# Substitutions in a minibinder against a lipocalin-like protein

The starting design is a 73-residue minibinder whose helix, four strands and loops sit against a lipocalin-like domain-containing protein from Gammaproteobacteria.

Target: MKANDLYGTWRLRSFKHTVLESGIESNIMGNQPQGAITFTQDHCVTVIITAERQHQIAENETDIREKLLYENMMAYMGRFVLHDDLCDFYIDIAWKPAWVGLQLQRKITLQDDILTIDTLPQLGIDGKRITAKLVWQKQPTPSL

Starting design: SSEEDEEELAEVLRKVLEYVRELKRKGELRADMIEKFEFKNFVAYFVSSGFGEKILIYDKNGNLVFKRESVIR

Computed backbone of the complex, before any changes:
Amino acid sequence: MKANDLYGTWRLRSFKHTVLESGIESNIMGNQPQGAITFTQDHCVTVIITAERQHQIAENETDIREKLLYENMMAYMGRFVLHDDLCDFYIDIAWKPAWVGLQLQRKITLQDDILTIDTLPQLGIDGKRITAKLVWQKQPTPSL
Amino acid sequence: SSEEDEEELAEVLRKVLEYVRELKRKGELRADMIEKFEFKNFVAYFVSSGFGEKILIYDKNGNLVFKRESVIR
Repeated sequence: MKANDLYGTWRLRSFKHTVLESGIESNIMGNQPQGAITFTQDHCVTVIITAERQHQIAENETDIREKLLYENMMAYMGRFVLHDDLCDFYIDIAWKPAWVGLQLQRKITLQDDILTIDTLPQLGIDGKRITAKLVWQKQPTPSL
Repeated sequence: SSEEDEEELAEVLRKVLEYVRELKRKGELRADMIEKFEFKNFVAYFVSSGFGEKILIYDKNGNLVFKRESVIR
């Protein structure tokens, strides 16, 4: 896979967590996650993911809902470097300051207009290893 | 007593972790979950997002006495 295969905008179709020890998956961001990832020819990457709206939060917890929305979004840009199926993201601007300056490695798989991006394994709160798998679909160029 | 409080705190954490493991076994963990657990001397919260998980445990006076976080990025 070459960087030229990535250029353009892709829309998020699926966001899953997989527990490695069991192989069990969950649609952590719901059935209709919303997001976009854009790769540009100057080797920049931009990611926006917004929280799915939820209907079941009690009315007296509206301020908590706003904090959860912040915790369930992602907005950053940076540079990318592709090495075969491994892509390094270098974060330059992010909604959370702690993300600025991070280097995040992803495994990237492309088949037709479907881009799959997997995180490296990371420990969950219960000590089990988790990967995130995000499936993106190429956005068609709009006709005028 | 202090010893009884430490034993209850350990039990609180164990029960929260069992709940988390069960959600994960069933594939039912979702972002935006906040689950509250009330005990005799503690209140615990499990918070889930698409990018991390937290356990927060407060004593009966509202002081945070235990925190565990994970980040998934």

Residues belong to the binder unless marked as the target's. The helix meets target Asp126, the later strands meet target Ile125, Phe51 rests against target Phe15 and Met74, and Arg73 reaches target Trp99.

All structures and binding effects here are computed, not measured. Each variant is compared with its parent, the best design so far, and only improvements carry forward.

## 1. What does Asp32Asn + Arg68Ser + Ser70Gln + Arg73Trp do?

Prediction: This variant is expected to be a much weaker binder. Arg68 and Ser70 originally hydrogen-bond to target Ile125, and Arg73 lies against target Trp99. The variant cannot be placed reliably, leaving the cause unresolved.

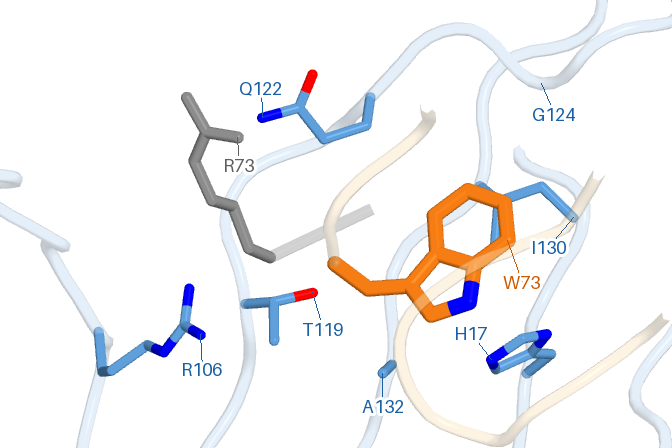
Arg73Trp near target Arg106 and Gln122, with the old side chain gray, the new orange and target residues blue. In every panel, a dashed line is a polar contact in that particular model; the text counts only contacts that most of the models share.

## 2. How does Arg21Lys + Gly27Tyr + Arg73Phe fare?

Prediction: A much weaker binder is expected. Lys21 still meets target Asp126, and Tyr27 gains target Ile24. Phe73 loses target Leu102 and its backbone hydrogen bonds to target Arg106 and Gln122, which may outweigh that gain.

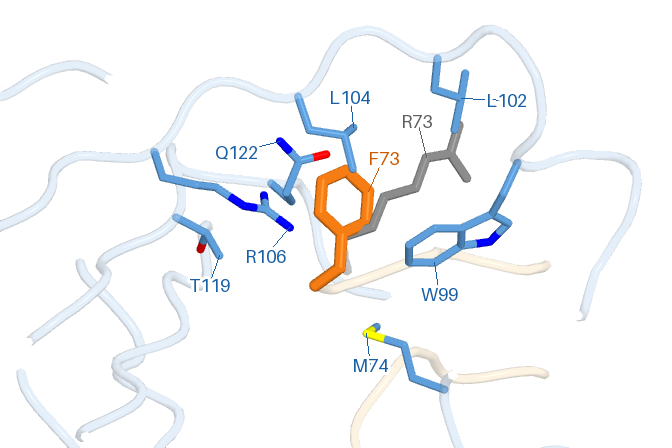
Arg73Phe near target Trp99, Leu102 and Arg106.

## 3. What follows from Lys24Arg + Val47Leu + Val71Glu?

Prediction: It is expected to be a stronger binder and becomes the parent. Arg24 keeps the salt bridge to target Asp126 while reaching target Lys128 and Ile130. The longer Leu47 meets target Ile64, and Glu71 pairs with target Lys96 and hydrogen-bonds to target Trp99. Any of these could contribute.

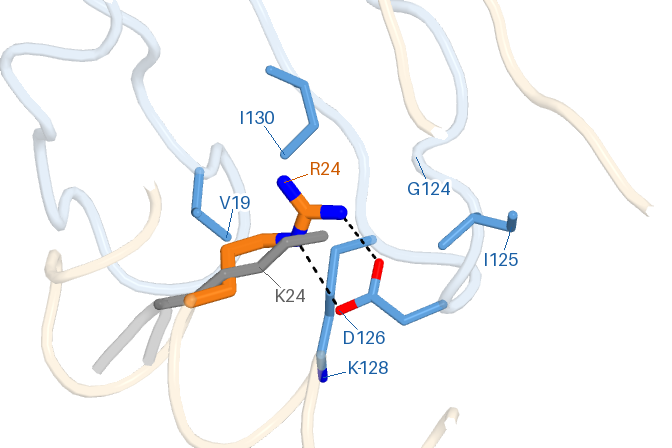
Lys24Arg near target Asp126, Lys128 and Ile130.

## 4. What about Arg24Lys + Arg68Lys?

Prediction: Expect a weaker binder. Lys68 stays against target Ile125, whereas Lys24 keeps its salt bridge but loses target Lys128 and Ile130. Arginine's broad guanidinium group may therefore offer more than charge at position 24.

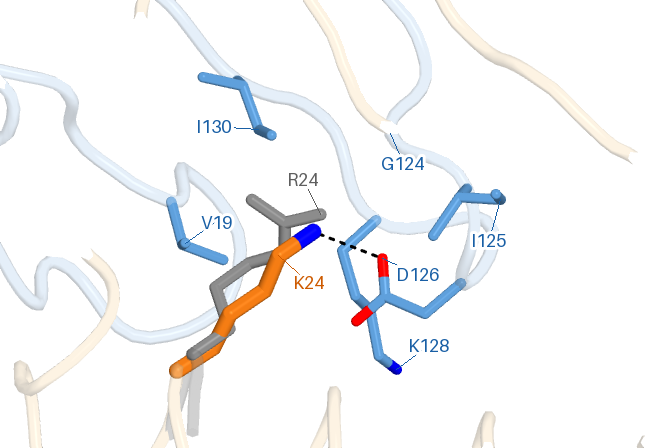
Arg24Lys near target Val19, Asp126 and Lys128.

## 5. How does Ala31Leu + Ser70Phe + Glu71Leu compare?

Prediction: The result is expected to be a much weaker binder. Leu31 loses the backbone pairing with target Ile28, Phe70 the hydrogen bond to target Ile125, and Leu71 the salt bridge to target Lys96. Added hydrophobic packing apparently cannot compensate.

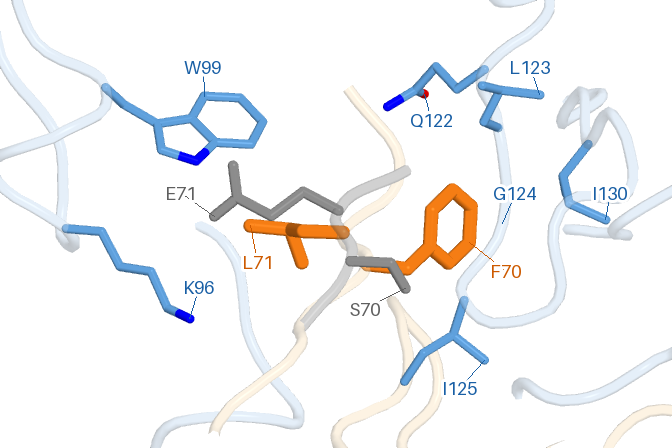
Ser70Phe + Glu71Leu near target Lys96, Trp99 and Ile125.

## 6. What does Val20Asn + Ile34Val do?

Prediction: This pair is expected to give a weaker binder. The shorter Val34 loses target Leu68. Polar Asn20 leaves target Asp126, and Arg24's salt bridge there disappears too, suggesting that Val20 helps seat the helix.

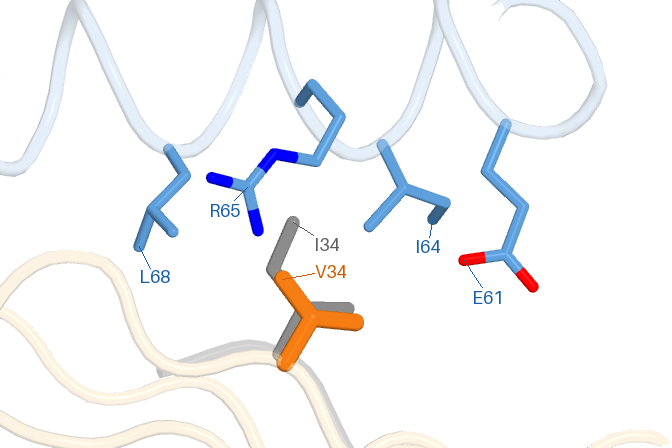
Ile34Val near target Ile64 and Leu68.

## 7. How does Arg25Leu + Leu29Ala + Ile72Lys fare?

Prediction: Expect a much weaker binder. Position 25 remains peripheral, while Ala29 only grazes target Ile28. Lys72 gains target His17 but brings a charge near hydrophobic target Ile130, possibly at a cost.

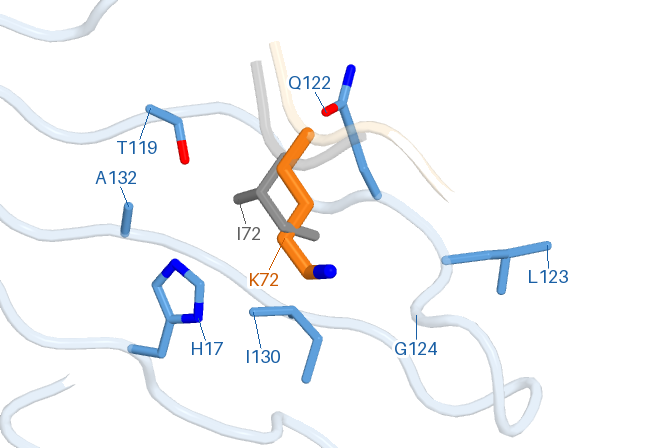
Ile72Lys near target His17 and Ile130.

## 8. What about Lys15Glu + Ser70Ala?

Prediction: A stronger binder is expected, and both substitutions carry forward. Ala70 stays against target Gly124 and Ile125 without serine's hydrogen bond, so that bond appears dispensable. Position 15 has no lasting contact either way, and the contacts do not explain the gain.

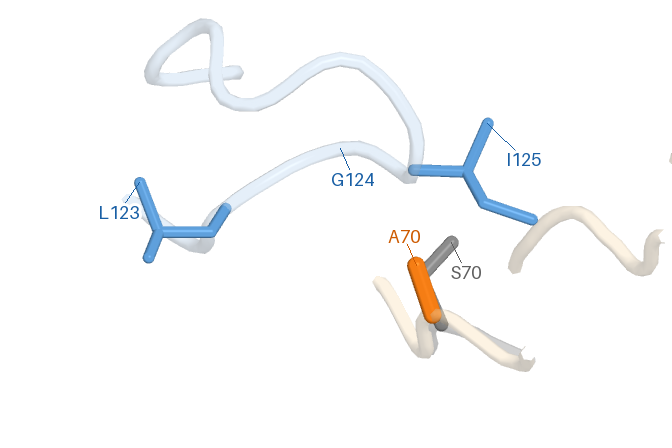
Ser70Ala near target Gly124 and Ile125.

## 9. What follows from Ala31Ser + Leu47Met + Glu53Arg?

Prediction: It is expected to be a much weaker binder. Ser31 keeps the backbone bond to target Ile28 but loses the packing, and Met47 leaves target Ile64. Arg53 hydrogen-bonds to target His17 instead of target Ile125. Each change could contribute.

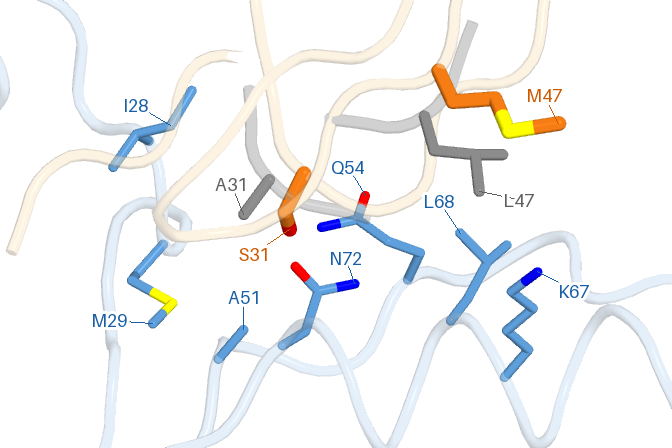
Ala31Ser + Leu47Met near target Ile28, Lys67 and Leu68.

## 10. How does Arg24Lys + Arg73Pro compare?

Prediction: The expectation is a weaker binder. Lys24 again loses target Lys128 and Ile130, consistent with a preference for arginine. Pro73 may also matter, trading target Leu102 for target Gln122 while keeping its backbone bond to target Arg106.

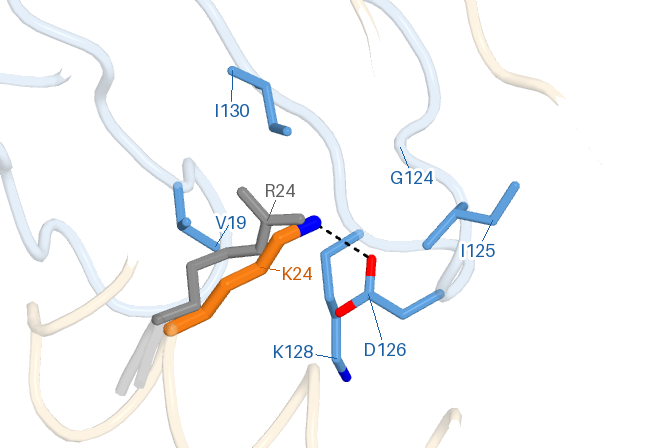
Arg24Lys near target Asp126, Lys128 and Ile130.

## 11. What does Val20Ile + Ile34Val + Glu53Asp + Arg73His do?

Prediction: Together they are expected to make a much weaker binder. Ile20 and Val34 retain hydrophobic contacts, but His73 loses target Leu102. Asp53 loses the hydrogen bond to the backbone of target Ile125, probably because it is shorter than glutamate.

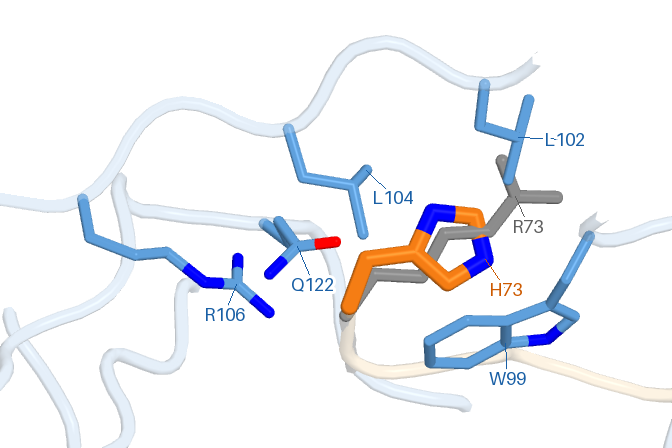
Arg73His near target Trp99, Leu102 and Leu104.

## 12. How does Leu29Phe + Lys36Ile + Phe51Glu + Tyr58Gly fare?

Prediction: A much weaker binder is expected, with no dependable placement on the target. In the parent, Phe51 meets hydrophobic target Phe15, Ile49 and Met74, a setting likely to disfavor glutamate. Ile36 also cannot reproduce Lys36's salt bridge to target Glu61.

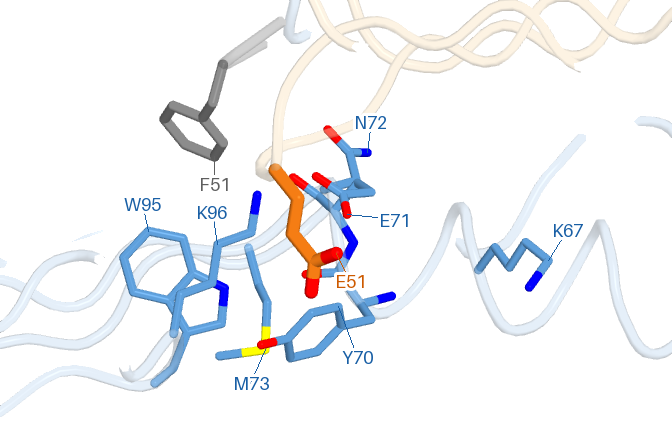
Phe51Glu, laid onto the parent's pose, near target Asn72 and Met73.

## 13. What about Arg24Lys + Leu47Val + Ala70Ser + Glu71Val?

Prediction: This variant is expected to be a weaker binder. Ser70 regains its hydrogen bond, but the other reversions give up contacts with target Lys128, Ile130, Ile64 and Lys96. Only Glu15 now differs from the start, so it alone cannot match the parent.

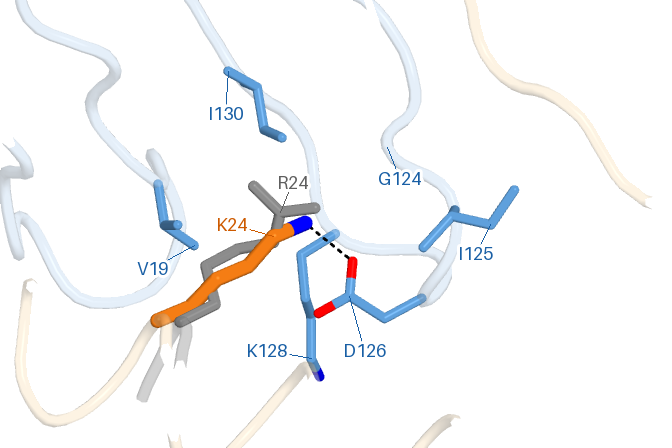
Arg24Lys near target Val19, Asp126 and Ile130.

## 14. How does Asp32Gly + Lys54Thr + Arg68Glu + Ile72Tyr compare?

Prediction: Expect a stronger binder, which becomes the parent. Tyr72 keeps target Ile130 and adds target His17, Gln122 and Gly124. Thr54 trades a salt bridge with target Glu71 for packing against target Lys67, Glu68 stays on target Ile125, and Gly32 remains peripheral. The ring's wider coverage is a plausible contributor, though it is not tested alone.

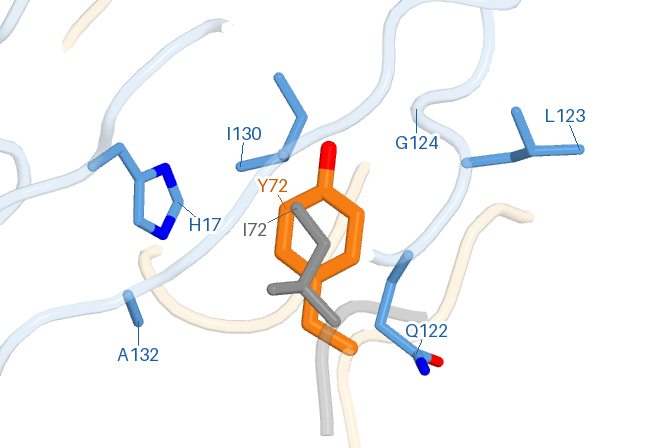
Ile72Tyr near target His17, Gln122 and Ile130.

## 15. What follows from Arg24Glu + Phe51Tyr?

Prediction: It is expected to be a much weaker binder. Glu24 pairs with target Lys128 but abandons target Val19, Asp126 and Ile130. Tyr51 leaves target Phe15 and Ile49 and hydrogen-bonds to target Glu71, perhaps because its hydroxyl suits the hydrophobic site poorly.

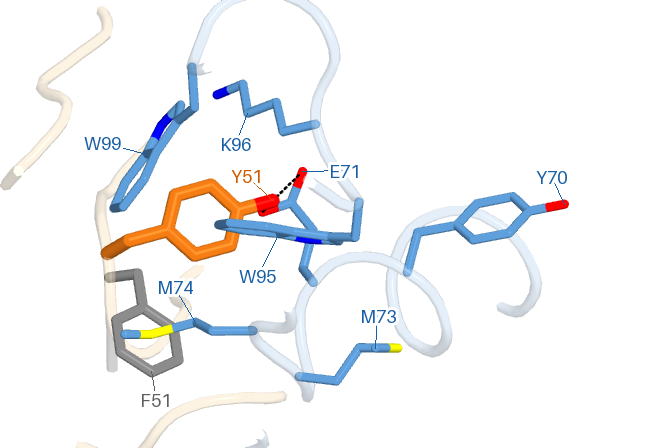
Phe51Tyr near target Glu71, Met74 and Trp95.

## 16. What does Arg24Tyr + Met33Gly + Phe46Ile + Gly50Tyr do?

Prediction: The expectation is a much weaker binder, whose position on the target is uncertain. Tyr24 cannot form a salt bridge with target Asp126. Gly50's backbone bonds to target His17 and Asn72 in the parent, an approach that may leave no room for a ring.

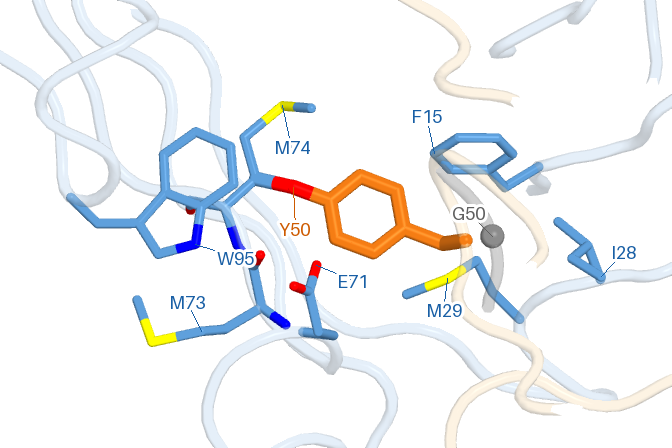
Gly50Tyr near target Phe15, Met29 and Met73.

## 17. How does Phe46Tyr + Ala70His fare?

Prediction: This pair is expected to give a much weaker binder. Position 46 remains marginal. His70 adds hydrogen bonds to the backbone of target Leu123 and Gly124, while Tyr72 loses target Gln122. Crowding is possible, but the contacts do not explain so large a drop.

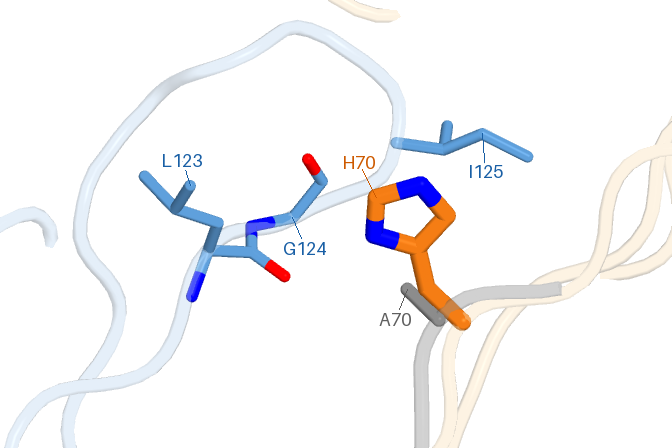
Ala70His near target Leu123, Gly124 and Ile125.

## What the predictions favor

Variant 14 is the best overall and is expected to be a much stronger binder than the start, with a confidently modelled interface. It carries Lys15Glu + Lys24Arg + Asp32Gly + Val47Leu + Lys54Thr + Arg68Glu + Ser70Ala + Val71Glu + Ile72Tyr.

Final design: SSEEDEEELAEVLREVLEYVRELRRKGELRAGMIEKFEFKNFVAYFLSSGFGETILIYDKNGNLVFKEEAEYR

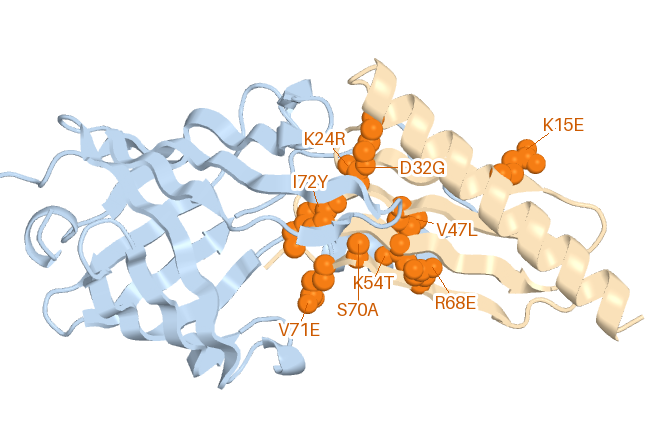
The final complex, with the target pale blue, the binder pale orange and side chains that differ from the start as orange spheres.

Because substitutions come in groups, individual preferences are inferences. The predictions favor hydrophobic side chains on the target's nonpolar patches: Phe51 against target Phe15 and Ile49, and Ile34 and Leu47 against target Ile64 and Leu68. Around these, they favor Arg24 and Val20 at target Asp126, Glu53 reaching the backbone of target Ile125, Glu71 paired with target Lys96, aromatic Tyr72 by target His17, and the long Arg73 along target Trp99 and Leu102.

Small residues appear to suit close approaches to the target, as with Ala31, Gly50 and Ala70. The predictions argue against bulk at those positions, added polarity at 20 or 51, shorter side chains at 34 or 53, and replacing Arg24 or Arg73.